The target is a bacterial DUF2750 domain-containing protein.

Target sequence: MSVAGAQAEAFYSELLDGGAVFTVRDDRGYPAPQNGSGQRAQPFWSKRSRAEHIVDSVPAYGGFDVVEIDGERWRERWLPGLEKDGIHVGLNWSGDDATGYDLPPADVLRNLDARAGSLD

Starting antibody Fv, with VH and VL each numbered sequentially: VH: QVELVQSGAEVKKPGESLKISCKGSGYTRGFNNLGWVRQAPGKGLEWMGEISLNILKAEYSPSFQGQVTISADKSISTAYLQWSSLKASDTAMYYCAREDLDVEELVYWGQGTLVTVSS VL: DIALTQPASVSGSPGQSITISCTGTSSDVRSLKYVSWYQQHPGKAPKLMIYEVSKRPSGVSNRFSGSKSGNTASLTISGLQAEDEADYYCSSYVYSLGIWVFGGGTKLTVL

The two are predicted to dock like this:
């Protein structure tokens, strides 16, 4: 499993356990950078420490604040909103360039539902 | 900072077409959707639908699907609400609205456009 | 059929407290988990007063408070003032349809 794949998989288990996601913003809002194919994605992390590490270690992220979002609110409000705006979900982006997988919000929701069902 | 400015009041006859506008400014990141709310005289607020200025895709409340067209011009941050054939029952105040990124509720509202349709 | 039900009107005297109810009647809004309240003066756009049941946006007086019990959310206005005379709407976002739903509105009269 690649590092990006491992981090994306950890996102689901950590969110289901901790009940929150984390992202970054500044006074202009929440960044949604384009990936290599031109698709915009907003980064999310399943632990505060993951987001703080990116803010502390990746120069492009050094000007942002870490924001906590309740996991239930994220599923019910954020994911539908991102879907309506055509923005993908970045999953635990990591490393020197803060890179990783991104998925459509509908796919993230489907993946969360599948994993929540297997835990029950 | 976030502002929504709507086009002026309209007086029309049944069967005429109409296109009203809502120009947004302010936040540059996050959700980029503009929505429309109808309020008939003496009546309550009704969500009509919205459009993403990012992907130019409109979504409608079931009650308004096929009744109006929501469109946008991303280059001028403007959404439109459009009727091909107005009815007297379209007489109402029309607001555009946008969510606040942190609160995720309709915090930003235009001033309203009064549309009067009468013979 | 998705509905939020409010009384048509309520009234109170200056200095009193009043409460406006909002009841969810379909499964999509029955929980009222993310209920908001809007104030609308005549000829003006609505203003958000309460979100997430009980939170106040910046700039909204602490005389406005929100709560819920079961399928009913409540907006309470304490220390009633003449400028509180307005229409009040509850609202919820219906996740399954991706739309906002508003209650029918309550006219508050300050006597």
């Amino acid at each position: 499993m690649s590092v990006a794949g491992a981090q994306a998989e950890a996102f689901y288990s950590e969110l289901l356990d901790g009940g929150a996601v984390f992202t970054v913003r500044d006074d202009r809002g929440y960044p949604a950078p384009q990936n290599g194919s031109g698709q915009r994605a907003q980064p999310f992390w399943s632990k505060r420490s993951r987001a703080e590490h990116i803010v502390d270690s990746v120069p492009a992220y050094g000007g942002f604040d870490v924001v906590e979002i309740d996991g239930e609110r994220w599923r019910e409000r954020w994911l539908p909103g991102l879907e309506k705006d055509g923005i993908h979900v970045g999953l635990n982006w990591s490393g020197d360039d803060a890179t990783g997988y991104d998925l459509p919000p509908a796919d993230v929701l489907r993946n969360l539902d599948a994993r929540a069902g297997s835990l029950d | 900072q976030v502002e929504l400015v709507q086009s002026g009041a309209e007086v029309k006859k049944p069967g005429e077409s109409l296109k009203i506008s809502c120009k947004g400014s302010g936040y540059t990141r996050g959700f980029n959707n503009l929505g429309w709310v109808r309020q008939a005289p003496g009546k309550g607020l009704e969500w009509m639908g919205e459009i993403s200025l990012n992907i130019l895709k409109a979504e409608y409340s079931p009650s308004f699907q096929g009744q109006v067209t929501i469109s946008a011009d991303k280059s001028i941050s403007t959404a439109y609400l459009q009727w091909s054939s107005l009815k007297a029952s379209d007489t109402a105040m029309y607001y555009c609205a946008r969510e606040d990124l942190d609160v995720e509720e309709l915090v930003y509202w235009g001033q309203g456009t009064l549309v009067t349709v009468s013979s | 059929d998705i509905a939020l039900t409010q009384p048509a009107s309520v009234s109170g005297s200056p200095g009193q407290s009043i409460t406006i109810s909002c009841t969810g009647t379909s499964s999509d809004v029955r929980s009222l988990k993310y209920v908001s309240w809007y104030q609308q003066h005549p000829g003006k756009a609505p203003k958000l007063m309460i979100y997430e049941v009980s939170k106040r946006p910046s700039g909204v007086s602490n005389r406005f408070s929100g709560s819920k019990s079961g399928n009913t959310a409540s907006l309470t206005i304490s220390g009633l003032q003449a400028e509180d005379e307005a229409d009040y709407y509850c609202s919820s976002y219906v996740y399954s349809l991706g739309i906002w739903v508003f209650g029918g509105g309550t006219k508050l009269t300050v006597l």

All structures and all shifts in binding described here are computed predictions, not measurements.

The first mutant combines VH Asn33 to Glu with VL Tyr34 to His. In the starting design, which serves as the current lead, Asn33 only grazes target Lys84 and Asp85, and Tyr34 brushes target Arg73 and Glu76. Relative to that lead, the pair is likely detrimental to binding. The mutant cannot be placed on the target with confidence, so its contacts are unknown. A glutamate beside target Asp85 may be repelled, but its effect cannot be separated from that of the histidine.

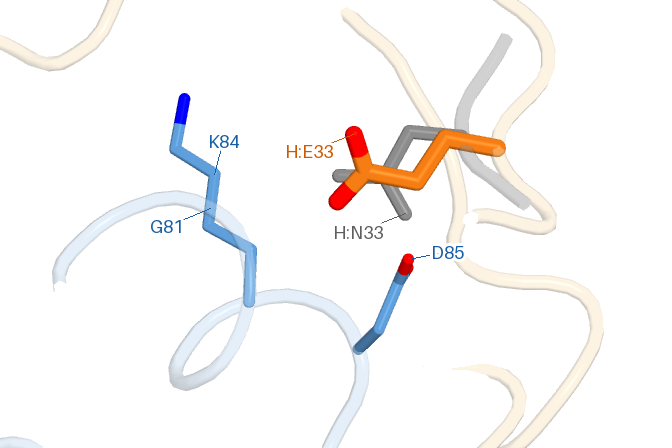
VH Asn33 to Glu beside target Gly81, Lys84 and Asp85, with the old side chain in gray, the new one in orange and target residues in blue. Throughout, dashed lines are the polar contacts of just the one model drawn; the text goes by what most predictions agree on, which may be fewer bonds.

VH Ser52 to Asp alters a CDR-H2 residue that hydrogen bonds to target Asp85. Judged against the current lead, the change is predicted to confer greatly diminished binding. No reliable pose emerges. The probable cause is that a hydroxyl able to donate a hydrogen bond gives way to a carboxylate, setting negative charge against negative charge.

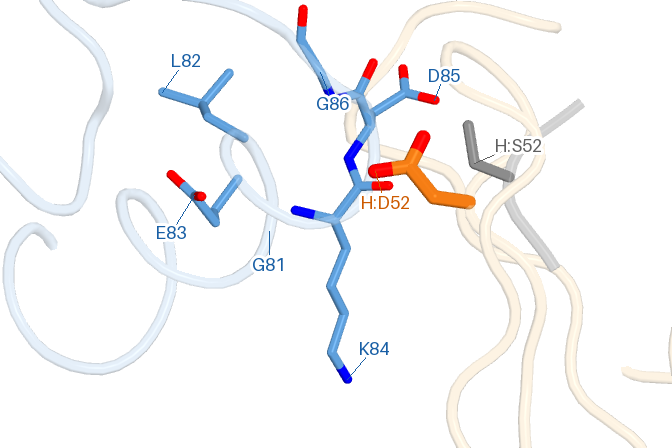
VH Ser52 to Asp, laid onto the lead's pose, with the target stretch from Gly81 to Gly86.

Also in CDR-H2, VH Glu50 to Gly replaces a side chain that forms a salt bridge with target Lys84. This mutant is predicted to be affinity-lowering. Its position on the target is uncertain, but glycine offers the lysine no charged partner, and it may also loosen the binder's backbone.

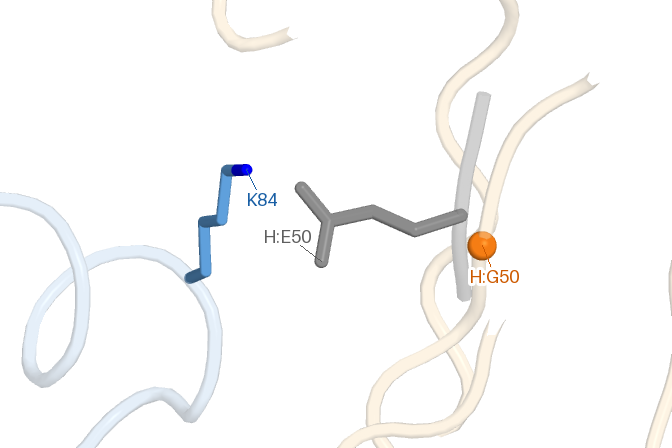
VH Glu50 to Gly, shown with target Lys84.

VH Phe31 to Asn changes a CDR-H1 ring that rests against target Trp78, Gly81 and Leu82. The change is likely neutral for binding relative to the current lead, and it is not kept. Asn31 gives up that packing and makes only glancing contact with target Asp85, while VH Glu105 gains a salt bridge to target Arg77. The new charge pair may offset the loss, or the ring may contribute less than its contacts suggest.

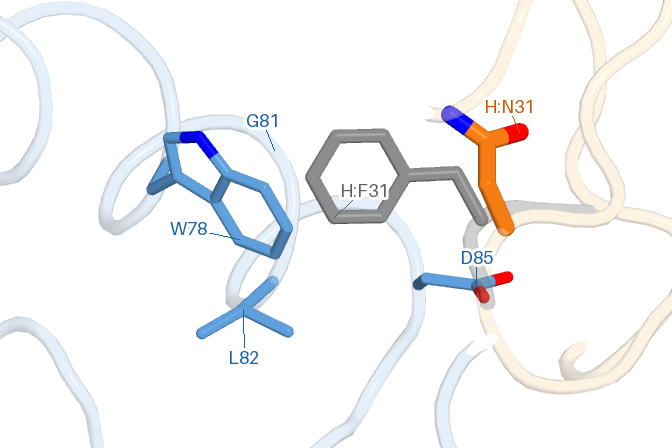
VH Phe31 to Asn among target Trp78, Gly81, Leu82 and Asp85.

The next mutant carries VH Asn54 to His and VL Tyr93 to Glu. Asn54 lies against target Asp85 and hydrogen bonds to its backbone and to target Arg40. Tyr93, in CDR-L3, leans on target Arg77 and hydrogen bonds to target Lys84. Against the current lead, the pair confers much weaker predicted binding. There is no trustworthy model of this complex. Histidine may fit poorly where the smaller amide sat, and glutamate lacks the tyrosine's broad packing face, but either change could account for the loss.

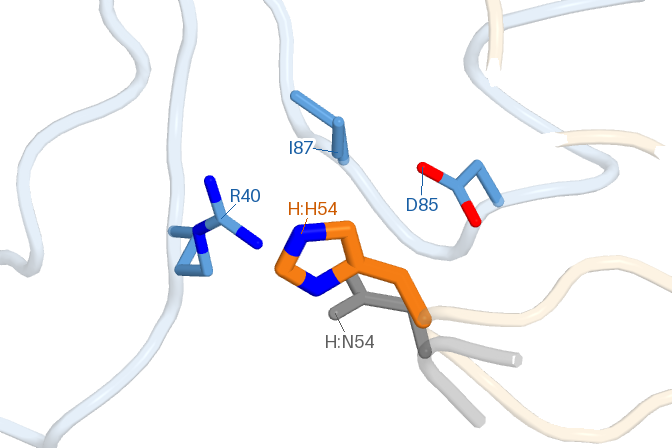
VH Asn54 to His, superposed on the lead's pose, with target Arg40, Asp85 and Ile87.

VH Ser52 to Thr comes together with VH Asp102 to Asn. Ser52 hydrogen bonds to target Asp85, while Asp102, in CDR-H3, forms a salt bridge with target Arg25 and a hydrogen bond with target Tyr30. The mutant is computed to be strongly affinity-lowering, and its binding geometry is unresolved. Threonine keeps the hydroxyl but adds a methyl group that may crowd the site, and asparagine keeps the shape of aspartate but drops its charge. Both changes look conservative, and this pairing does not show how they share the cost.

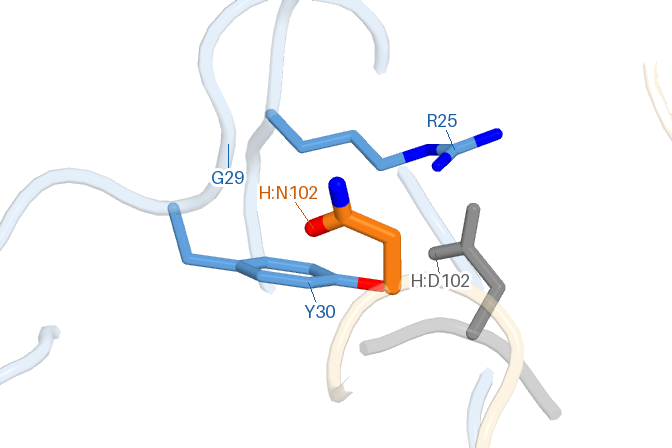
VH Asp102 to Asn near target Arg25, Gly29 and Tyr30.

VH Asn33 to Leu returns to the CDR-H1 residue that only skims target Lys84 and Asp85. Relative to the current lead, the change is likely to be highly beneficial for binding, and this mutant becomes the lead. Leu33 packs against target Gly81, Lys84 and Asp85. VH Phe31 and Ser52 also settle onto target Asp85, and VH Glu105 gains a salt bridge to target Arg73, although VH Glu104 loses its packing against target Arg77. Leucine probably fills space that asparagine left open. Even charged target residues have hydrocarbon stems that a nonpolar side chain can cover.

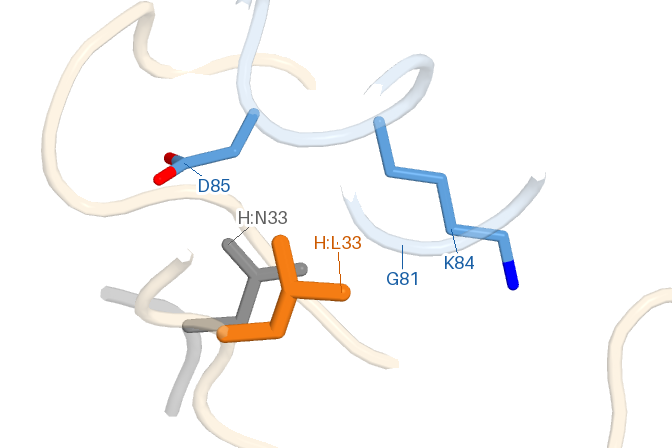
VH Asn33 to Leu beside target Gly81, Lys84 and Asp85.

With VH Leu33 in place, the next change is VH Asn54 to Lys. In this lead, Asn54 both hydrogen bonds to and rests on target Asp85. Judged against the current lead, lysine is expected to confer sharply diminished binding. It still touches target Asp85, but the hydrogen bond is gone and its positive charge sits close to target Arg40. VH Leu33 also loses contact with target Gly81, and VH Ile55 with target Gly86. A site flanked by both an acid and a base seems to suit a compact, neutral amide.

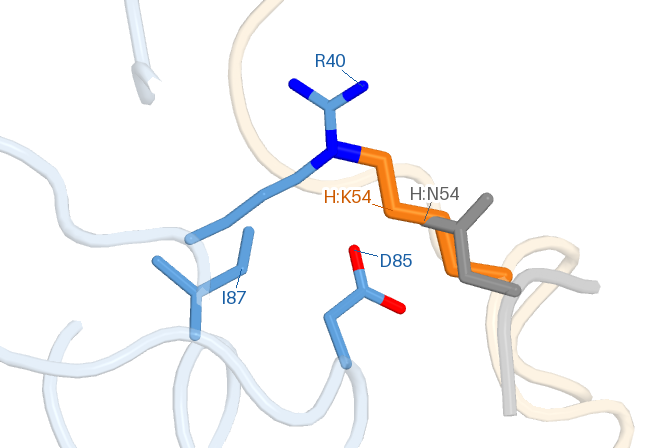
VH Asn54 to Lys with target Arg40, Asp85 and Ile87.

VH Asn54 to Pro is paired with VL Tyr34 to Gly. Asn54 has the same hold on target Asp85, and Tyr34, in CDR-L1, now hydrogen bonds to target Asp70 and lies against target Arg73. The prediction marks this mutant as strongly affinity-lowering. It yields no dependable structure of the complex. Proline cannot donate the amide's hydrogen bond and may distort the loop, while glycine removes the whole aromatic side chain, so both could contribute.

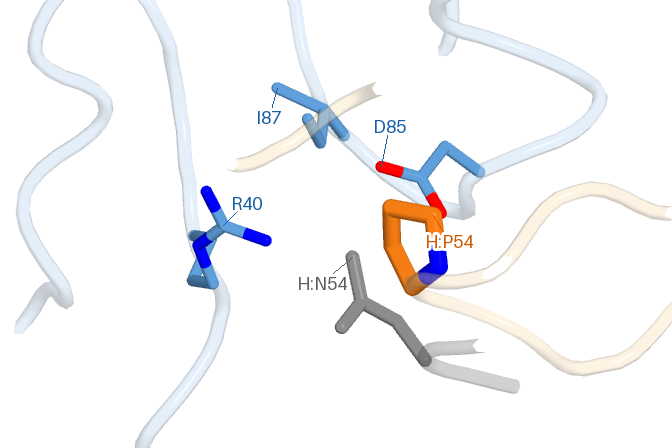
VH Asn54 to Pro, overlaid on the lead's pose, with target Arg40, Asp85 and Ile87.

VH Arg29 to Leu changes a CDR-H1 residue that runs along a target loop. The arginine forms a salt bridge with target Asp26, makes backbone-to-backbone hydrogen bonds with target Arg28 and Tyr30, and packs against target Arg28 through Pro31 and Phe64. It also sits near the like charge of target Arg28. The change is likely detrimental to binding relative to the current lead. Leu29 hardly reaches target Arg28, and VL Tyr34 loses its hydrogen bond to target Asp70. Any relief from charge repulsion appears to be outweighed by losing the grip on the loop.

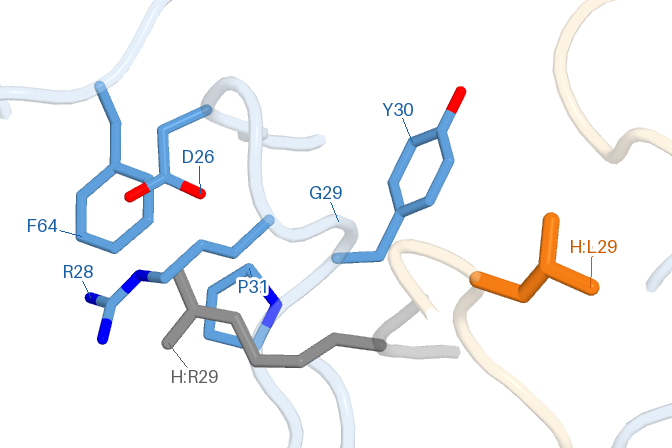
VH Arg29 to Leu with target Asp26, Arg28 through Pro31, and Phe64.

In CDR-L3, VL Tyr95 to Val replaces a ring that rests on target Glu76. Judged against the current lead, the change confers improved predicted binding, and it is carried forward alongside VH Leu33. Val95 rests on the same glutamate. Elsewhere, VH Leu33 loses its packing with target Gly81, VH Glu105 its salt bridge with target Arg73, and VL Tyr34 its hydrogen bond with target Asp70. These contacts do not explain the gain.

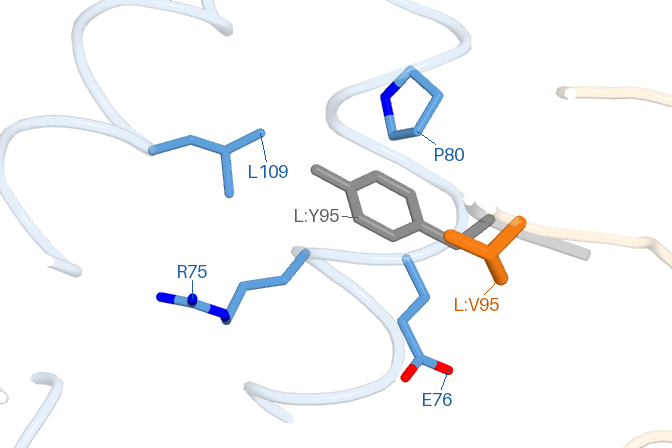
VL Tyr95 to Val near target Arg75, Glu76, Pro80 and Leu109.

The next mutant joins VH Arg29 to Lys with VH Ser52 to Gly. Arg29 still lines the target loop and pairs with target Asp26, and Ser52 both touches and hydrogen bonds to target Asp85. The mutant is modelled as affinity-preserving, and the current lead stays. Lys29 keeps the backbone hydrogen bonds and the packing from target Arg28 through Pro31, but not the contacts with target Asp26 and Phe64. Gly52 scarcely meets target Lys84 and Asp85, while VH Leu53 and Asn54 gain backbone hydrogen bonds to that aspartate. Lysine seems to do much of arginine's job, and glycine may let the neighboring backbone stand in for the lost hydroxyl, though opposing effects could also be cancelling.

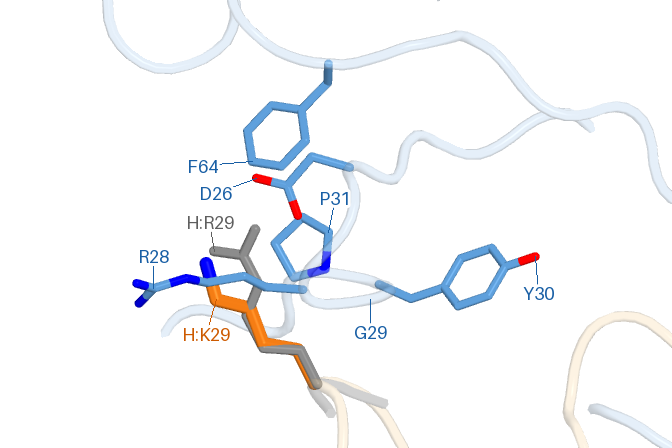
VH Arg29 to Lys with target Asp26, Arg28 through Pro31, and Phe64.

VH Asp102 to Asn now appears alone, replacing the salt-bridge partner of target Arg25 and hydrogen-bond partner of target Tyr30. Relative to the current lead, it is likely detrimental to binding. Asn102 loses both interactions and lies against target Trp78 instead. VL Tyr34 gains packing with target Glu76, and VH Thr28 loses it with target Arg28. Because the two side chains are nearly the same size, the negative charge is probably what matters here.

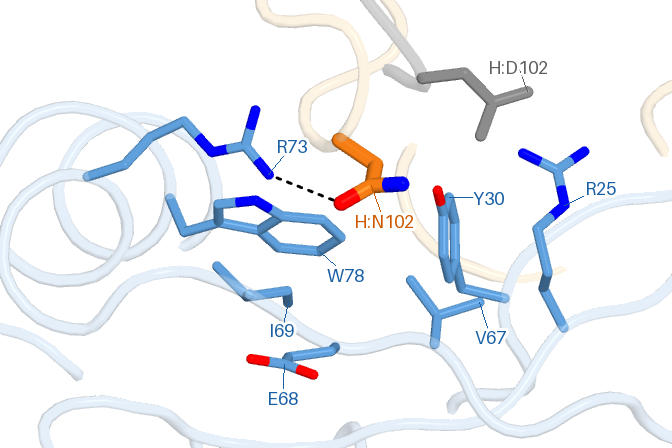
VH Asp102 to Asn amid target residues including Arg25, Tyr30, Arg73 and Trp78.

VL Trp100 to Asp changes a CDR-L3 residue in only faint contact with target Arg77. Compared with the current lead, it is predicted to confer diminished binding. Asp100 finds no lasting contact with the target. VL Tyr93 gains a hydrogen bond to the backbone of target Glu76, but VH Thr28 comes away from target Arg28 and VH Leu101 from target Trp78. Aspartate is presumably too short to reach the nearby arginine, and the large ring may have helped support the surrounding binder loops.

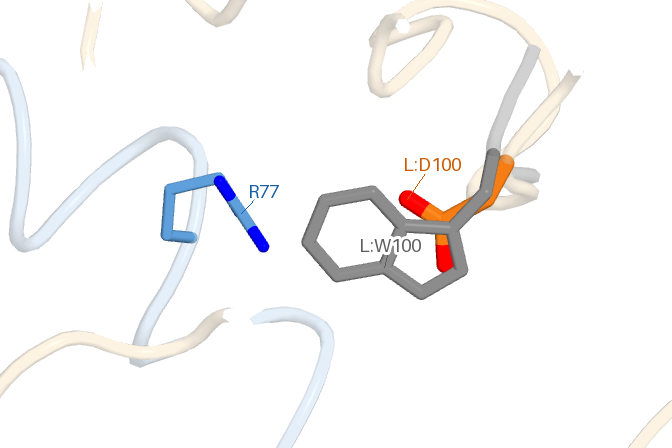
VL Trp100 to Asp, shown with target Arg77.

VH Glu104 to Leu is combined with VL Trp100 to Tyr. Glu104, in CDR-H3, packs against target Arg73 and Arg77, forms a salt bridge with the former and hydrogen bonds to target Trp78, while Trp100 just brushes target Arg77. The mutant is predicted to be affinity-enhancing and becomes the current lead. Leu104 gives up the salt bridge and the bond to target Trp78, but it packs against both arginines and makes a backbone hydrogen bond to target Arg77. Tyr100 hydrogen bonds to that same arginine.

Around them, VH Asp102 gains a backbone hydrogen bond to target Arg73, and VL Tyr34 shifts its packing from target Arg73 to Glu76. VH Arg29 gains a hydrogen bond to the backbone of target Arg28 while losing packing with target Tyr30 and Phe64. Leucine may suit the arginine stems, and tyrosine may add a polar contact while retaining aromatic bulk, but neither change can be credited alone.

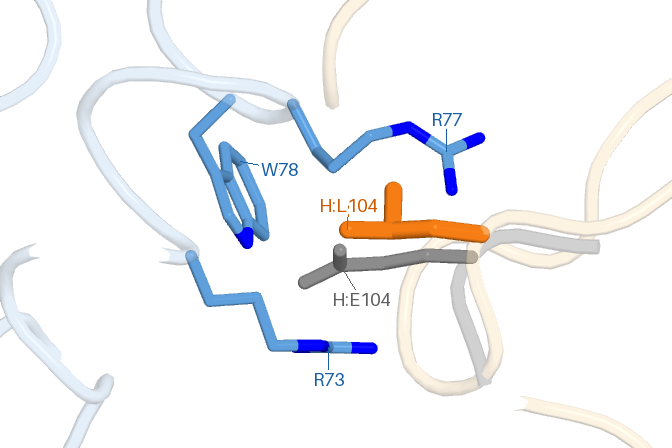
VH Glu104 to Leu with target Arg73, Arg77 and Trp78.

The best design overall carries VH Asn33 to Leu, VH Glu104 to Leu, VL Tyr95 to Val and VL Trp100 to Tyr. It is predicted to bind far better than the starting design, and its interface is modelled with confidence.

Final sequence: VH: QVELVQSGAEVKKPGESLKISCKGSGYTRGFNLLGWVRQAPGKGLEWMGEISLNILKAEYSPSFQGQVTISADKSISTAYLQWSSLKASDTAMYYCAREDLDVLELVYWGQGTLVTVSS VL: DIALTQPASVSGSPGQSITISCTGTSSDVRSLKYVSWYQQHPGKAPKLMIYEVSKRPSGVSNRFSGSKSGNTASLTISGLQAEDEADYYCSSYVVSLGIYVFGGGTKLTVL

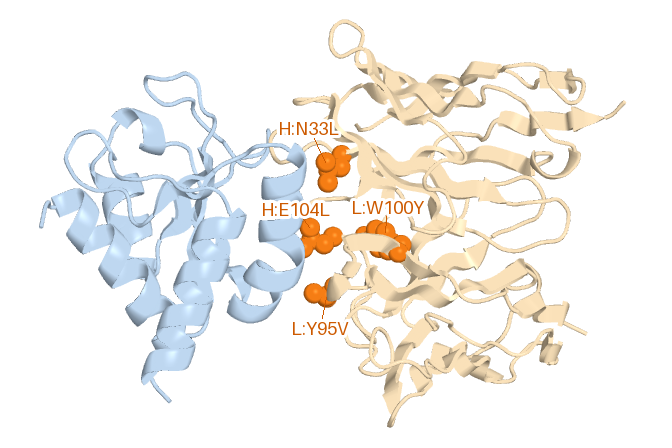
The whole final complex, with the target in pale blue, the binder in pale orange and the side chains that differ from the start as orange spheres.

The predictions favor a binder that pairs with this target's exposed charges while packing closely against the side chains that carry them. Around target Lys84 and Asp85, that means leucine at VH 33, the change with the largest predicted gain, together with an acid at VH 50, a small uncharged residue at VH 52 and asparagine at VH 54. Along target Arg25 to Pro31, they favor an acid at VH 102 and a long basic side chain at VH 29. VH 31 is more forgiving, accepting asparagine in place of phenylalanine.

On the helical face from target Glu72 to Arg77, the best model has VH Glu99 and Glu105 paired with target Arg77, VL Glu52 with target Arg73, and VL Lys33 with target Glu72 and Glu76, although no mutant tests these pairs. Beside them, the predictions prefer valine to tyrosine at VL 95, and favor leucine at VH 104 in combination with tyrosine at VL 100. They argue against an acid at VH 52 facing target Asp85, lysine at VH 54 near target Arg40, leucine at VH 29, aspartate in place of the ring at VL 100, and removing the charge from VH Glu50 or Asp102.